A minibinder against the cell filamentation protein Fic

The starting design is a helical minibinder of 78 residues that lays its first and third helices against the cell filamentation protein Fic from Bacteroidota. The target sequence may represent a single domain of that protein.

Target: MNLHLVAFHWRFEAIHPFQDGNGRVGRLLLFKECLAQGIVPFIITEKLRWYYYRGLQNWPQVEGYLLDTCLAAQDEYKALLKYFRVE

Starting design: DILKVTLKILDKELEIIIKELKSKGIDTKKLVKIKKRLAKVFAELEKKGISSKKLVKELVSLLDDFENEYSELVEKNQ

Computed backbone of the complex, before any changes:
Amino acid sequence: MNLHLVAFHWRFEAIHPFQDGNGRVGRLLLFKECLAQGIVPFIITEKLRWYYYRGLQNWPQVEGYLLDTCLAAQDEYKALLKYFRVE
Amino acid sequence: DILKVTLKILDKELEIIIKELKSKGIDTKKLVKIKKRLAKVFAELEKKGISSKKLVKELVSLLDDFENEYSELVEKNQ
Repeated sequence: MNLHLVAFHWRFEAIHPFQDGNGRVGRLLLFKECLAQGIVPFIITEKLRWYYYRGLQNWPQVEGYLLDTCLAAQDEYKALLKYFRVE
Repeated sequence: DILKVTLKILDKELEIIIKELKSKGIDTKKLVKIKKRLAKVFAELEKKGISSKKLVKELVSLLDDFENEYSELVEKNQ
């Protein structure tokens, strides 16, 4: 997981709070940037939603919260879709 | 396979974003037009012999255009 991408995502959400459909646009942008950089993208599922918001609220004081949530989501996406084995 | 699942998820997310802007009275015609390009990507995915890398590049371009238009609309409606 690229820390720089997660930090940019947090900054984007801080600029557009509550007005972007609970962070949907910022998550869309993060998904796009992962694809553009060849990193496995991910989706924040319903079971991860609470942890995702906790991560956003505690960045940068506790960077581990948001980072761990994004890593968990990425692991779920990899397991479900096997994205990087096509090549 | 992975692109089909990805495209379905993205289609739903774009639809939700557009509906939220519409509920605020914002003109989303350009966003709808960009979202319609996703149907083209779906159609190309179903063709035999189309490169997954080419479709990913097309998808990134589509999402980038969506992002730019969304940012413009938010700025304009501040």

Along binder helix 1, Ile2, Thr6, Ile9 and Leu10 cover a patch formed by target Phe31, Ile43, Tyr77 and Leu81. Further along, binder Glu13 forms a salt bridge with target Arg24. Helix 3 runs across target Ala36, Leu35, Leu29 and Val25, and binder Asp64 and Glu67 both pair with target Lys32.

All structures and binding effects described here are computed predictions, not measurements. Each round alters the running best, initially the starting design, and every substitution is in the binder.

1. With p.Lys24Glu, in helix 1, the design scores level with the start, and the substitution is dropped. Lysine and glutamate alike only graze target Gln19. Reversing the charge probably matters little because the side chain lies at the rim of the interface.

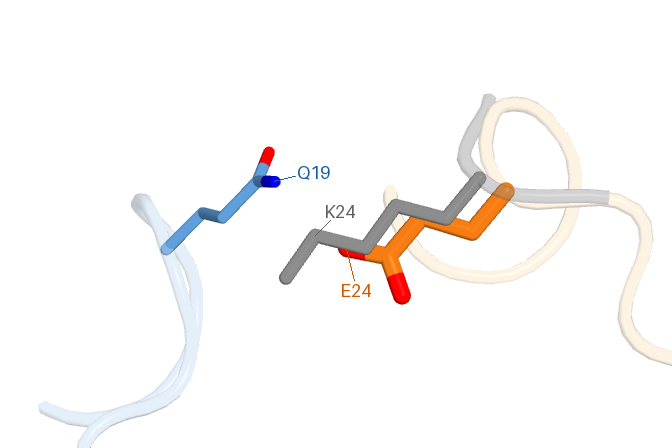
Binder p.Lys24Glu is shown beside target Gln19, with the old side chain in gray, the new one in orange and the target residue in blue. Throughout, dashed lines are the polar contacts of just the one model drawn; the text goes by what most predictions agree on, which may be fewer bonds.

2. The substitution p.Ile16Val leaves the score about where it was and is not kept. Both side chains rest on target Arg24 from helix 1, so the extra carbon of isoleucine seems dispensable for this contact.

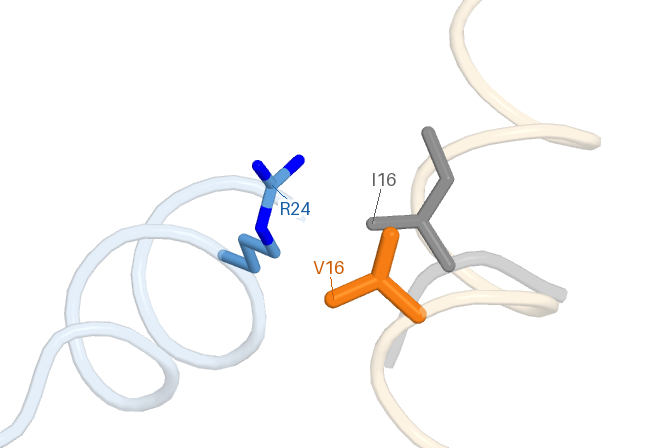
Binder p.Ile16Val is shown with target Arg24.

3. Together, p.Leu14Pro, p.Glu20Asn and p.Leu63Phe score below the running best and are discarded. Beforehand, binder Leu14 lies against target Leu28 and binder Leu63 against target Lys32, while binder Glu20 hardly reaches the surface. The variant cannot be placed reliably on the target. Proline within helix 1 is a plausible cause, since it lacks the backbone NH that a helix uses for hydrogen bonding, but its effect is not isolated.

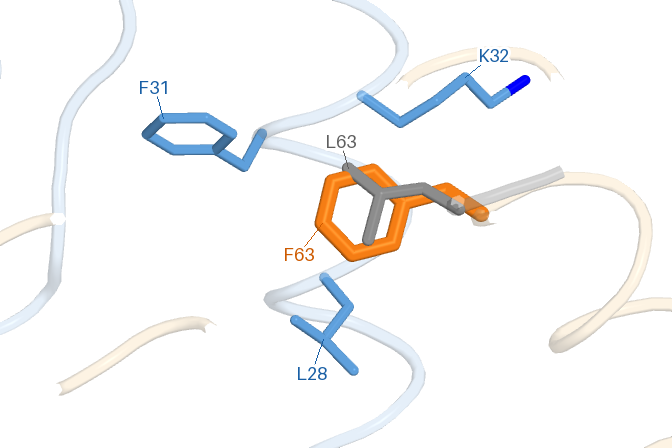
Binder p.Leu63Phe is shown with target Leu28, Phe31 and Lys32.

4. After p.Val5Met, in helix 1, the score is essentially unchanged, and valine stays. Neither the short valine nor the longer, flexible methionine makes a lasting contact with the target.

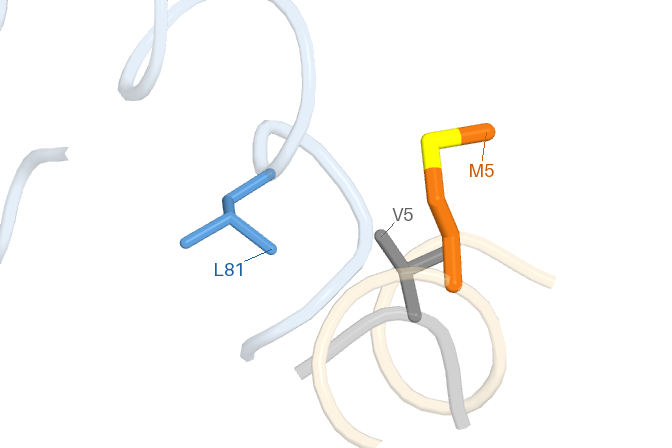
Binder p.Val5Met is shown near target Leu81.

5. At the same position, p.Val5Trp scores above the running best and is carried forward. Tryptophan settles against target Ile43 and Tyr77, where valine had no stable contact. Its broad, rigid ring probably spans a gap to this hydrophobic patch, and the methionine result suggests that length alone is insufficient. Elsewhere, binder Glu67 now lies near the similarly charged target Glu33.

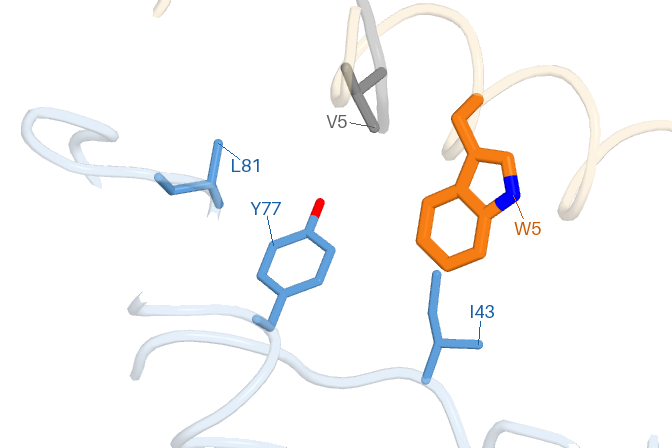
Binder p.Val5Trp is shown with target Ile43, Tyr77 and Leu81.

6. In helix 3, p.Asp64Ser scores above the running best and is adopted. The salt bridge to target Lys32 gives way to a glancing touch. However, binder Ile26 now meets target Phe18, binder Phe66 meets target Val25 and Leu29, and binder Glu67 is no longer close to target Glu33. The binder may seat itself better without the aspartate. Exposed salt bridges often contribute little, because water competes for both charges.

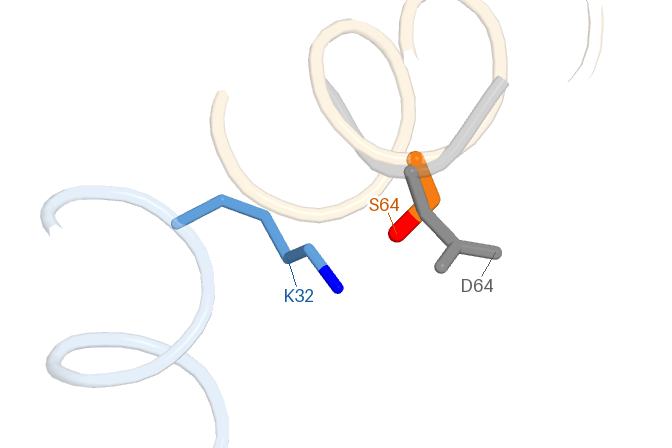
Binder p.Asp64Ser is shown with target Lys32.

7. The design with p.Lys4Met scores on a par with the running best and is set aside. Neither residue engages the target steadily from this helix 1 position. Binder Phe66 loses touch with target Leu29, at no evident cost.

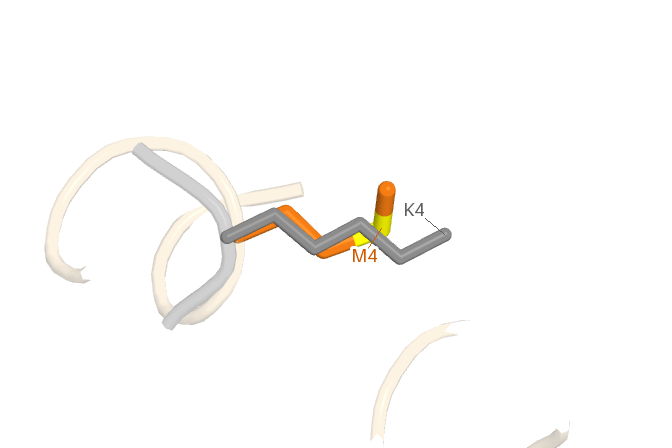
Binder p.Lys4Met is shown with no target residue near enough to draw.

8. Making p.Val60Thr in helix 3 has no clear effect on the score, so valine remains. Valine touches target Leu35 and Ala36, whereas threonine, similar in shape but more polar, keeps only the alanine contact. The site appears to tolerate this small loss of hydrophobic packing.

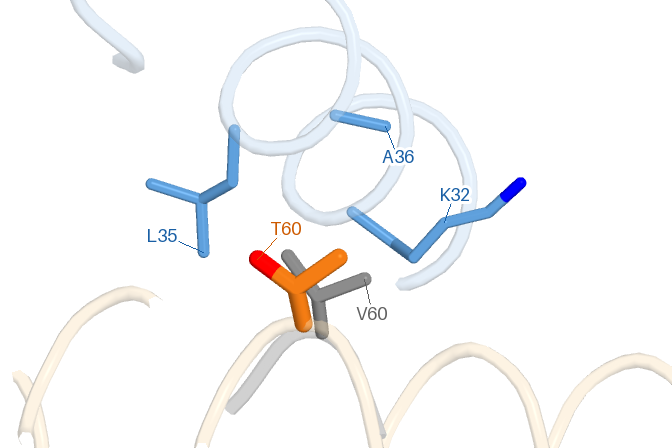
Binder p.Val60Thr is shown with target Lys32, Leu35 and Ala36.

9. With p.Glu13Tyr, the design scores far below the running best and is rejected. The helix 1 glutamate lies along target Arg24 and Leu28 and pairs with the arginine's charge. With tyrosine, no dependable binding arrangement emerges. A bulky, neutral ring cannot form the salt bridge and may also fit the space poorly.

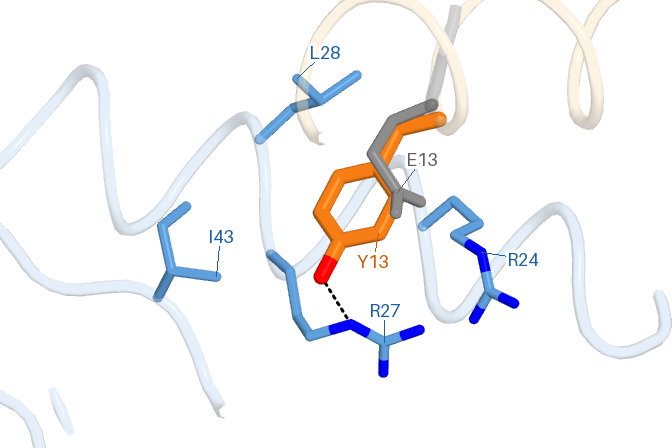
Binder p.Glu13Tyr is shown with target Arg24, Arg27, Leu28 and Ile43.

10. The combination of p.Leu10Ser, p.Glu13Leu and p.Ser64Thr scores far below the running best, and none is kept. Its placement on the target is uncertain. It removes both the leucine that covers target Phe31 and the carboxylate that pairs with target Arg24, while binder Ser64 had little contact to lose. The result fits round 9, although the loss cannot be assigned to position 13 alone.

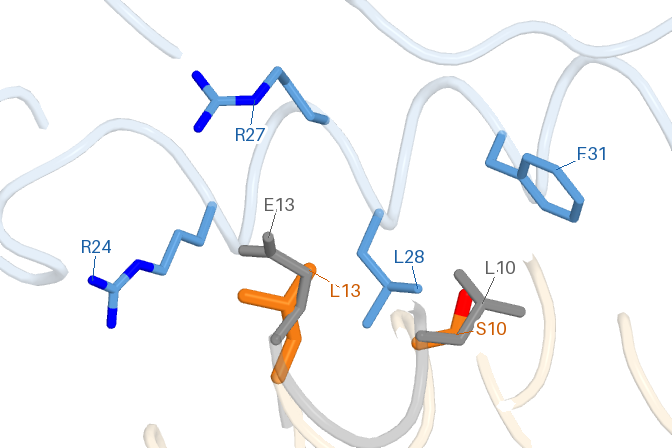
Binder p.Glu13Leu and p.Leu10Ser are shown with target Arg24, Arg27, Leu28 and Phe31.

11. Near the amino terminus, p.Ile2Pro scores above the running best and is retained. Isoleucine contacts target Tyr77, Leu80 and Leu81. Proline keeps the leucines and exchanges the tyrosine for target Phe84, so its compact ring may suit this hydrophobic corner better. Proline is also readily accepted at the start of a helix, where its missing NH breaks no helical hydrogen bond.

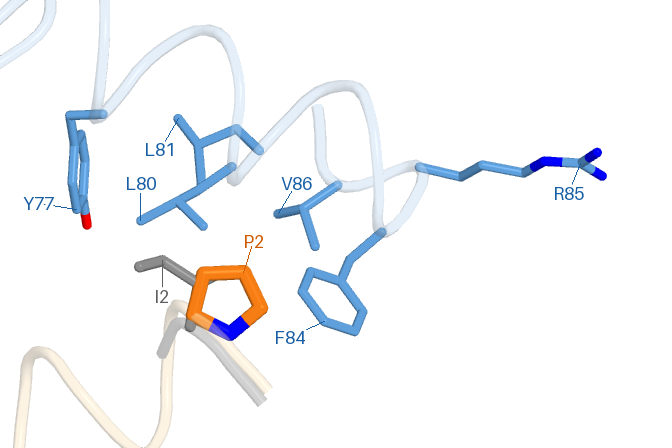
Binder p.Ile2Pro is shown with target residues including Tyr77, Leu80, Leu81 and Phe84.

12. The score holds roughly steady with p.Val60Ile, which is not adopted. Isoleucine touches target Leu35 and Ala36 just as valine does, and its added carbon finds no new partner.

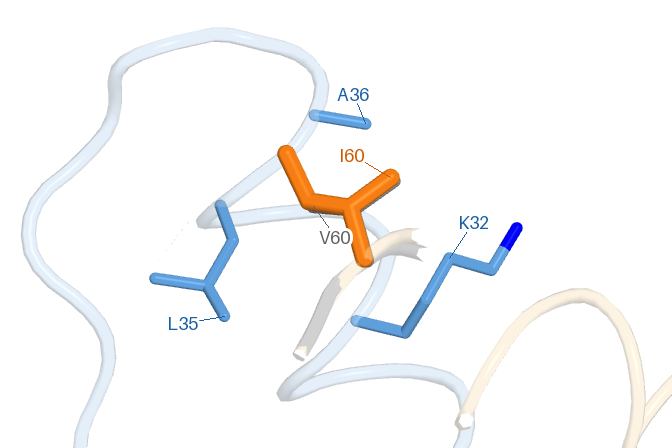
Binder p.Val60Ile is shown with target Lys32, Leu35 and Ala36.

13. Introduced together, p.Ile9His, p.Phe66Leu and p.Leu73Ile score above the running best, and all are carried forward. Histidine preserves the helix 1 contact with target Ile43. In helix 3, binder Phe66 had spanned target Val25, Leu28 and Leu29, whereas leucine touches only target Leu28. Binder position 73 has no steady partner before or after. These contacts do not explain the gain, and no single substitution can take the credit.

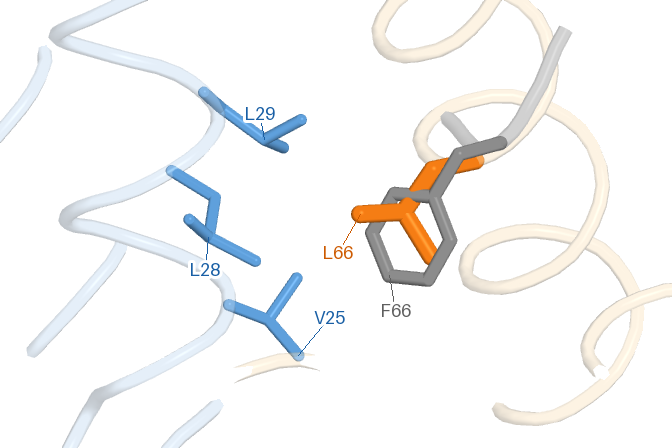
Binder p.Phe66Leu is shown with target Val25, Leu28 and Leu29.

14. A variant carrying p.His9Tyr, p.Leu66Phe and p.Glu67Lys scores far below the running best and is dropped. Tyrosine still meets target Ile43, but the restored phenylalanine finds no stable contact. Lysine stays against target Leu29 while forfeiting the salt bridge to target Lys32. Among other shifts, binder Trp5 leaves target Tyr77 and binder Tyr70 leaves target Phe12. Reversing a charge beside the target lysine is a likely contributor, though it is not tested alone.

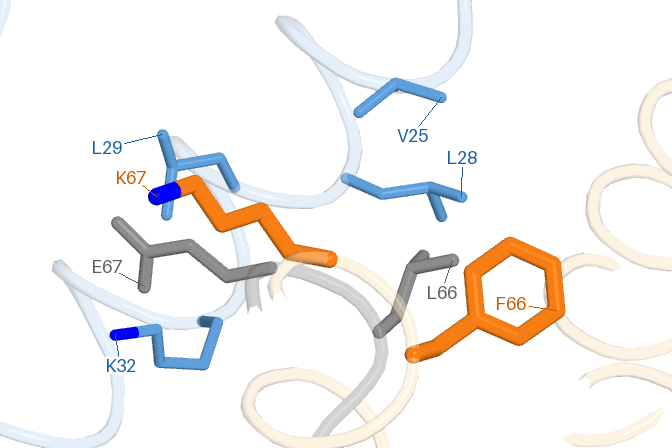
Binder p.Glu67Lys and p.Leu66Phe are shown with target Val25, Leu28, Leu29 and Lys32.

15. In helix 2, p.Ala39Gly scores much like the running best, and alanine stays. Neither residue holds a contact with the target. Glycine generally destabilizes helices, but no such penalty is apparent here.

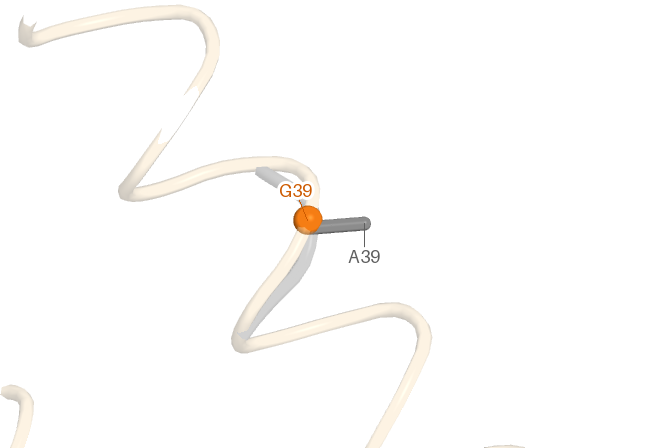
Binder p.Ala39Gly is shown with no target residue within drawing range.

16. Combining p.Pro2Ile, p.Val60Ile and p.Tyr70Phe puts the score far below that of the running best, which stands. Binder position 2 trades target Leu81 for Tyr77, position 60 loses target Ala36, and position 70, now without its hydroxyl, trades target Phe12 for Phe18. Binder Trp5, Glu13 and Val56 also lose some packing. Rounds 11 and 12 cast more suspicion on removing the proline than on p.Val60Ile, while the hydroxyl's share remains unknown.

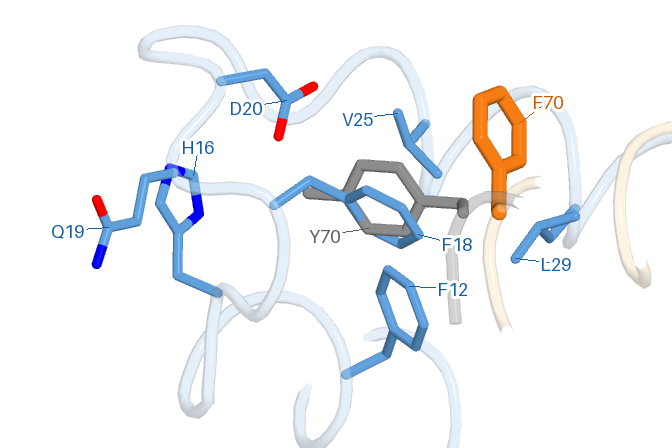
Binder p.Tyr70Phe is shown with target residues including Phe12, Phe18 and Val25.

17. On its own, p.Glu13Asp scores far below the running best and is discarded. Aspartate keeps the salt bridge to target Arg24 but, being a carbon shorter, no longer reaches target Leu28. Binder Leu10 and Leu14 now touch that leucine, and binder Glu20 gains a hydrogen bond to the backbone of target Gly21. Meanwhile, binder Lys24 loses its hydrogen bond to the backbone of target Phe18, and binder Val56 leaves target Leu35. The shorter side chain may force the interface to shift, which suggests that reach matters as well as charge.

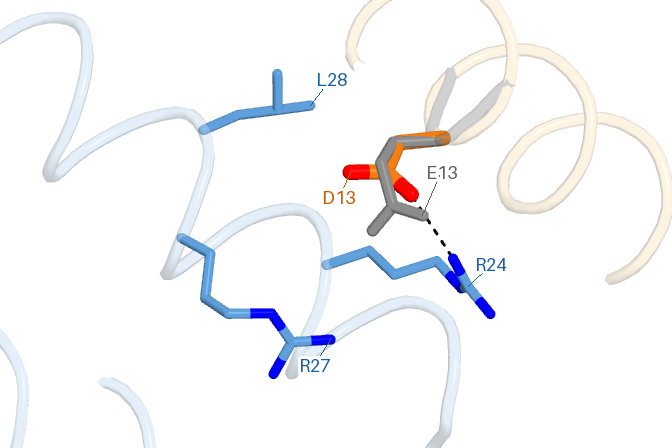
Binder p.Glu13Asp is shown with target Arg24, Arg27 and Leu28.

18. Repeated on the current running best, p.Val60Ile again scores about the same and is not kept. Either residue covers target Leu35 and Ala36. A new contact between binder Val74 and target His16 brings no clear benefit.

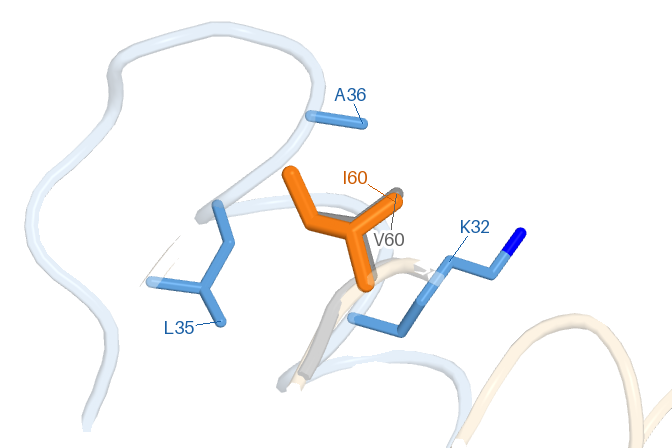
Binder p.Val60Ile is shown beside target Lys32, Leu35 and Ala36.

The overall best is the design from round 13, which carries p.Ile2Pro, p.Val5Trp, p.Ile9His, p.Asp64Ser, p.Phe66Leu and p.Leu73Ile. It scores far above the start, and its interface is predicted with confidence.

Final design: DPLKWTLKHLDKELEIIIKELKSKGIDTKKLVKIKKRLAKVFAELEKKGISSKKLVKELVSLLSDLENEYSEIVEKNQ

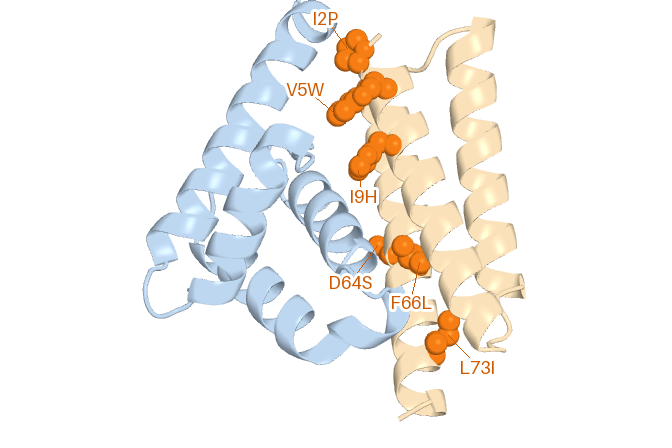
The final complex is shown with the target in pale blue, the binder in pale orange and the side chains that differ from the start as orange spheres.

Against this target, the predictions favor hydrophobic rings at the start of binder helix 1: proline at position 2 against target Leu80, Leu81 and Phe84, and tryptophan at position 5 against target Ile43, Tyr77 and Leu80. Beside them, binder Thr6 hydrogen-bonds to target Tyr77 and joins binder Leu10 on target Phe31. At position 13 the preference is for glutamate, which can both pair with target Arg24 and reach target Leu28.

Along helix 3, the favored design sets aliphatic side chains at positions 56, 59 and 60 against target Leu35, with some latitude at 60, and has serine in preference to aspartate at 64. It also places binder Leu66 on target Leu28, binder Glu67 opposite target Lys32, and binder Tyr70 on target Phe12 and Val25, although these positions are tested only in combinations.

The predictions argue most clearly against replacing binder Glu13, even with aspartate. More tentatively, they discourage proline in the middle of helix 1 and a positive charge facing target Lys32. Single substitutions that leave a side chain out of contact with the target bring no predicted gain in binding.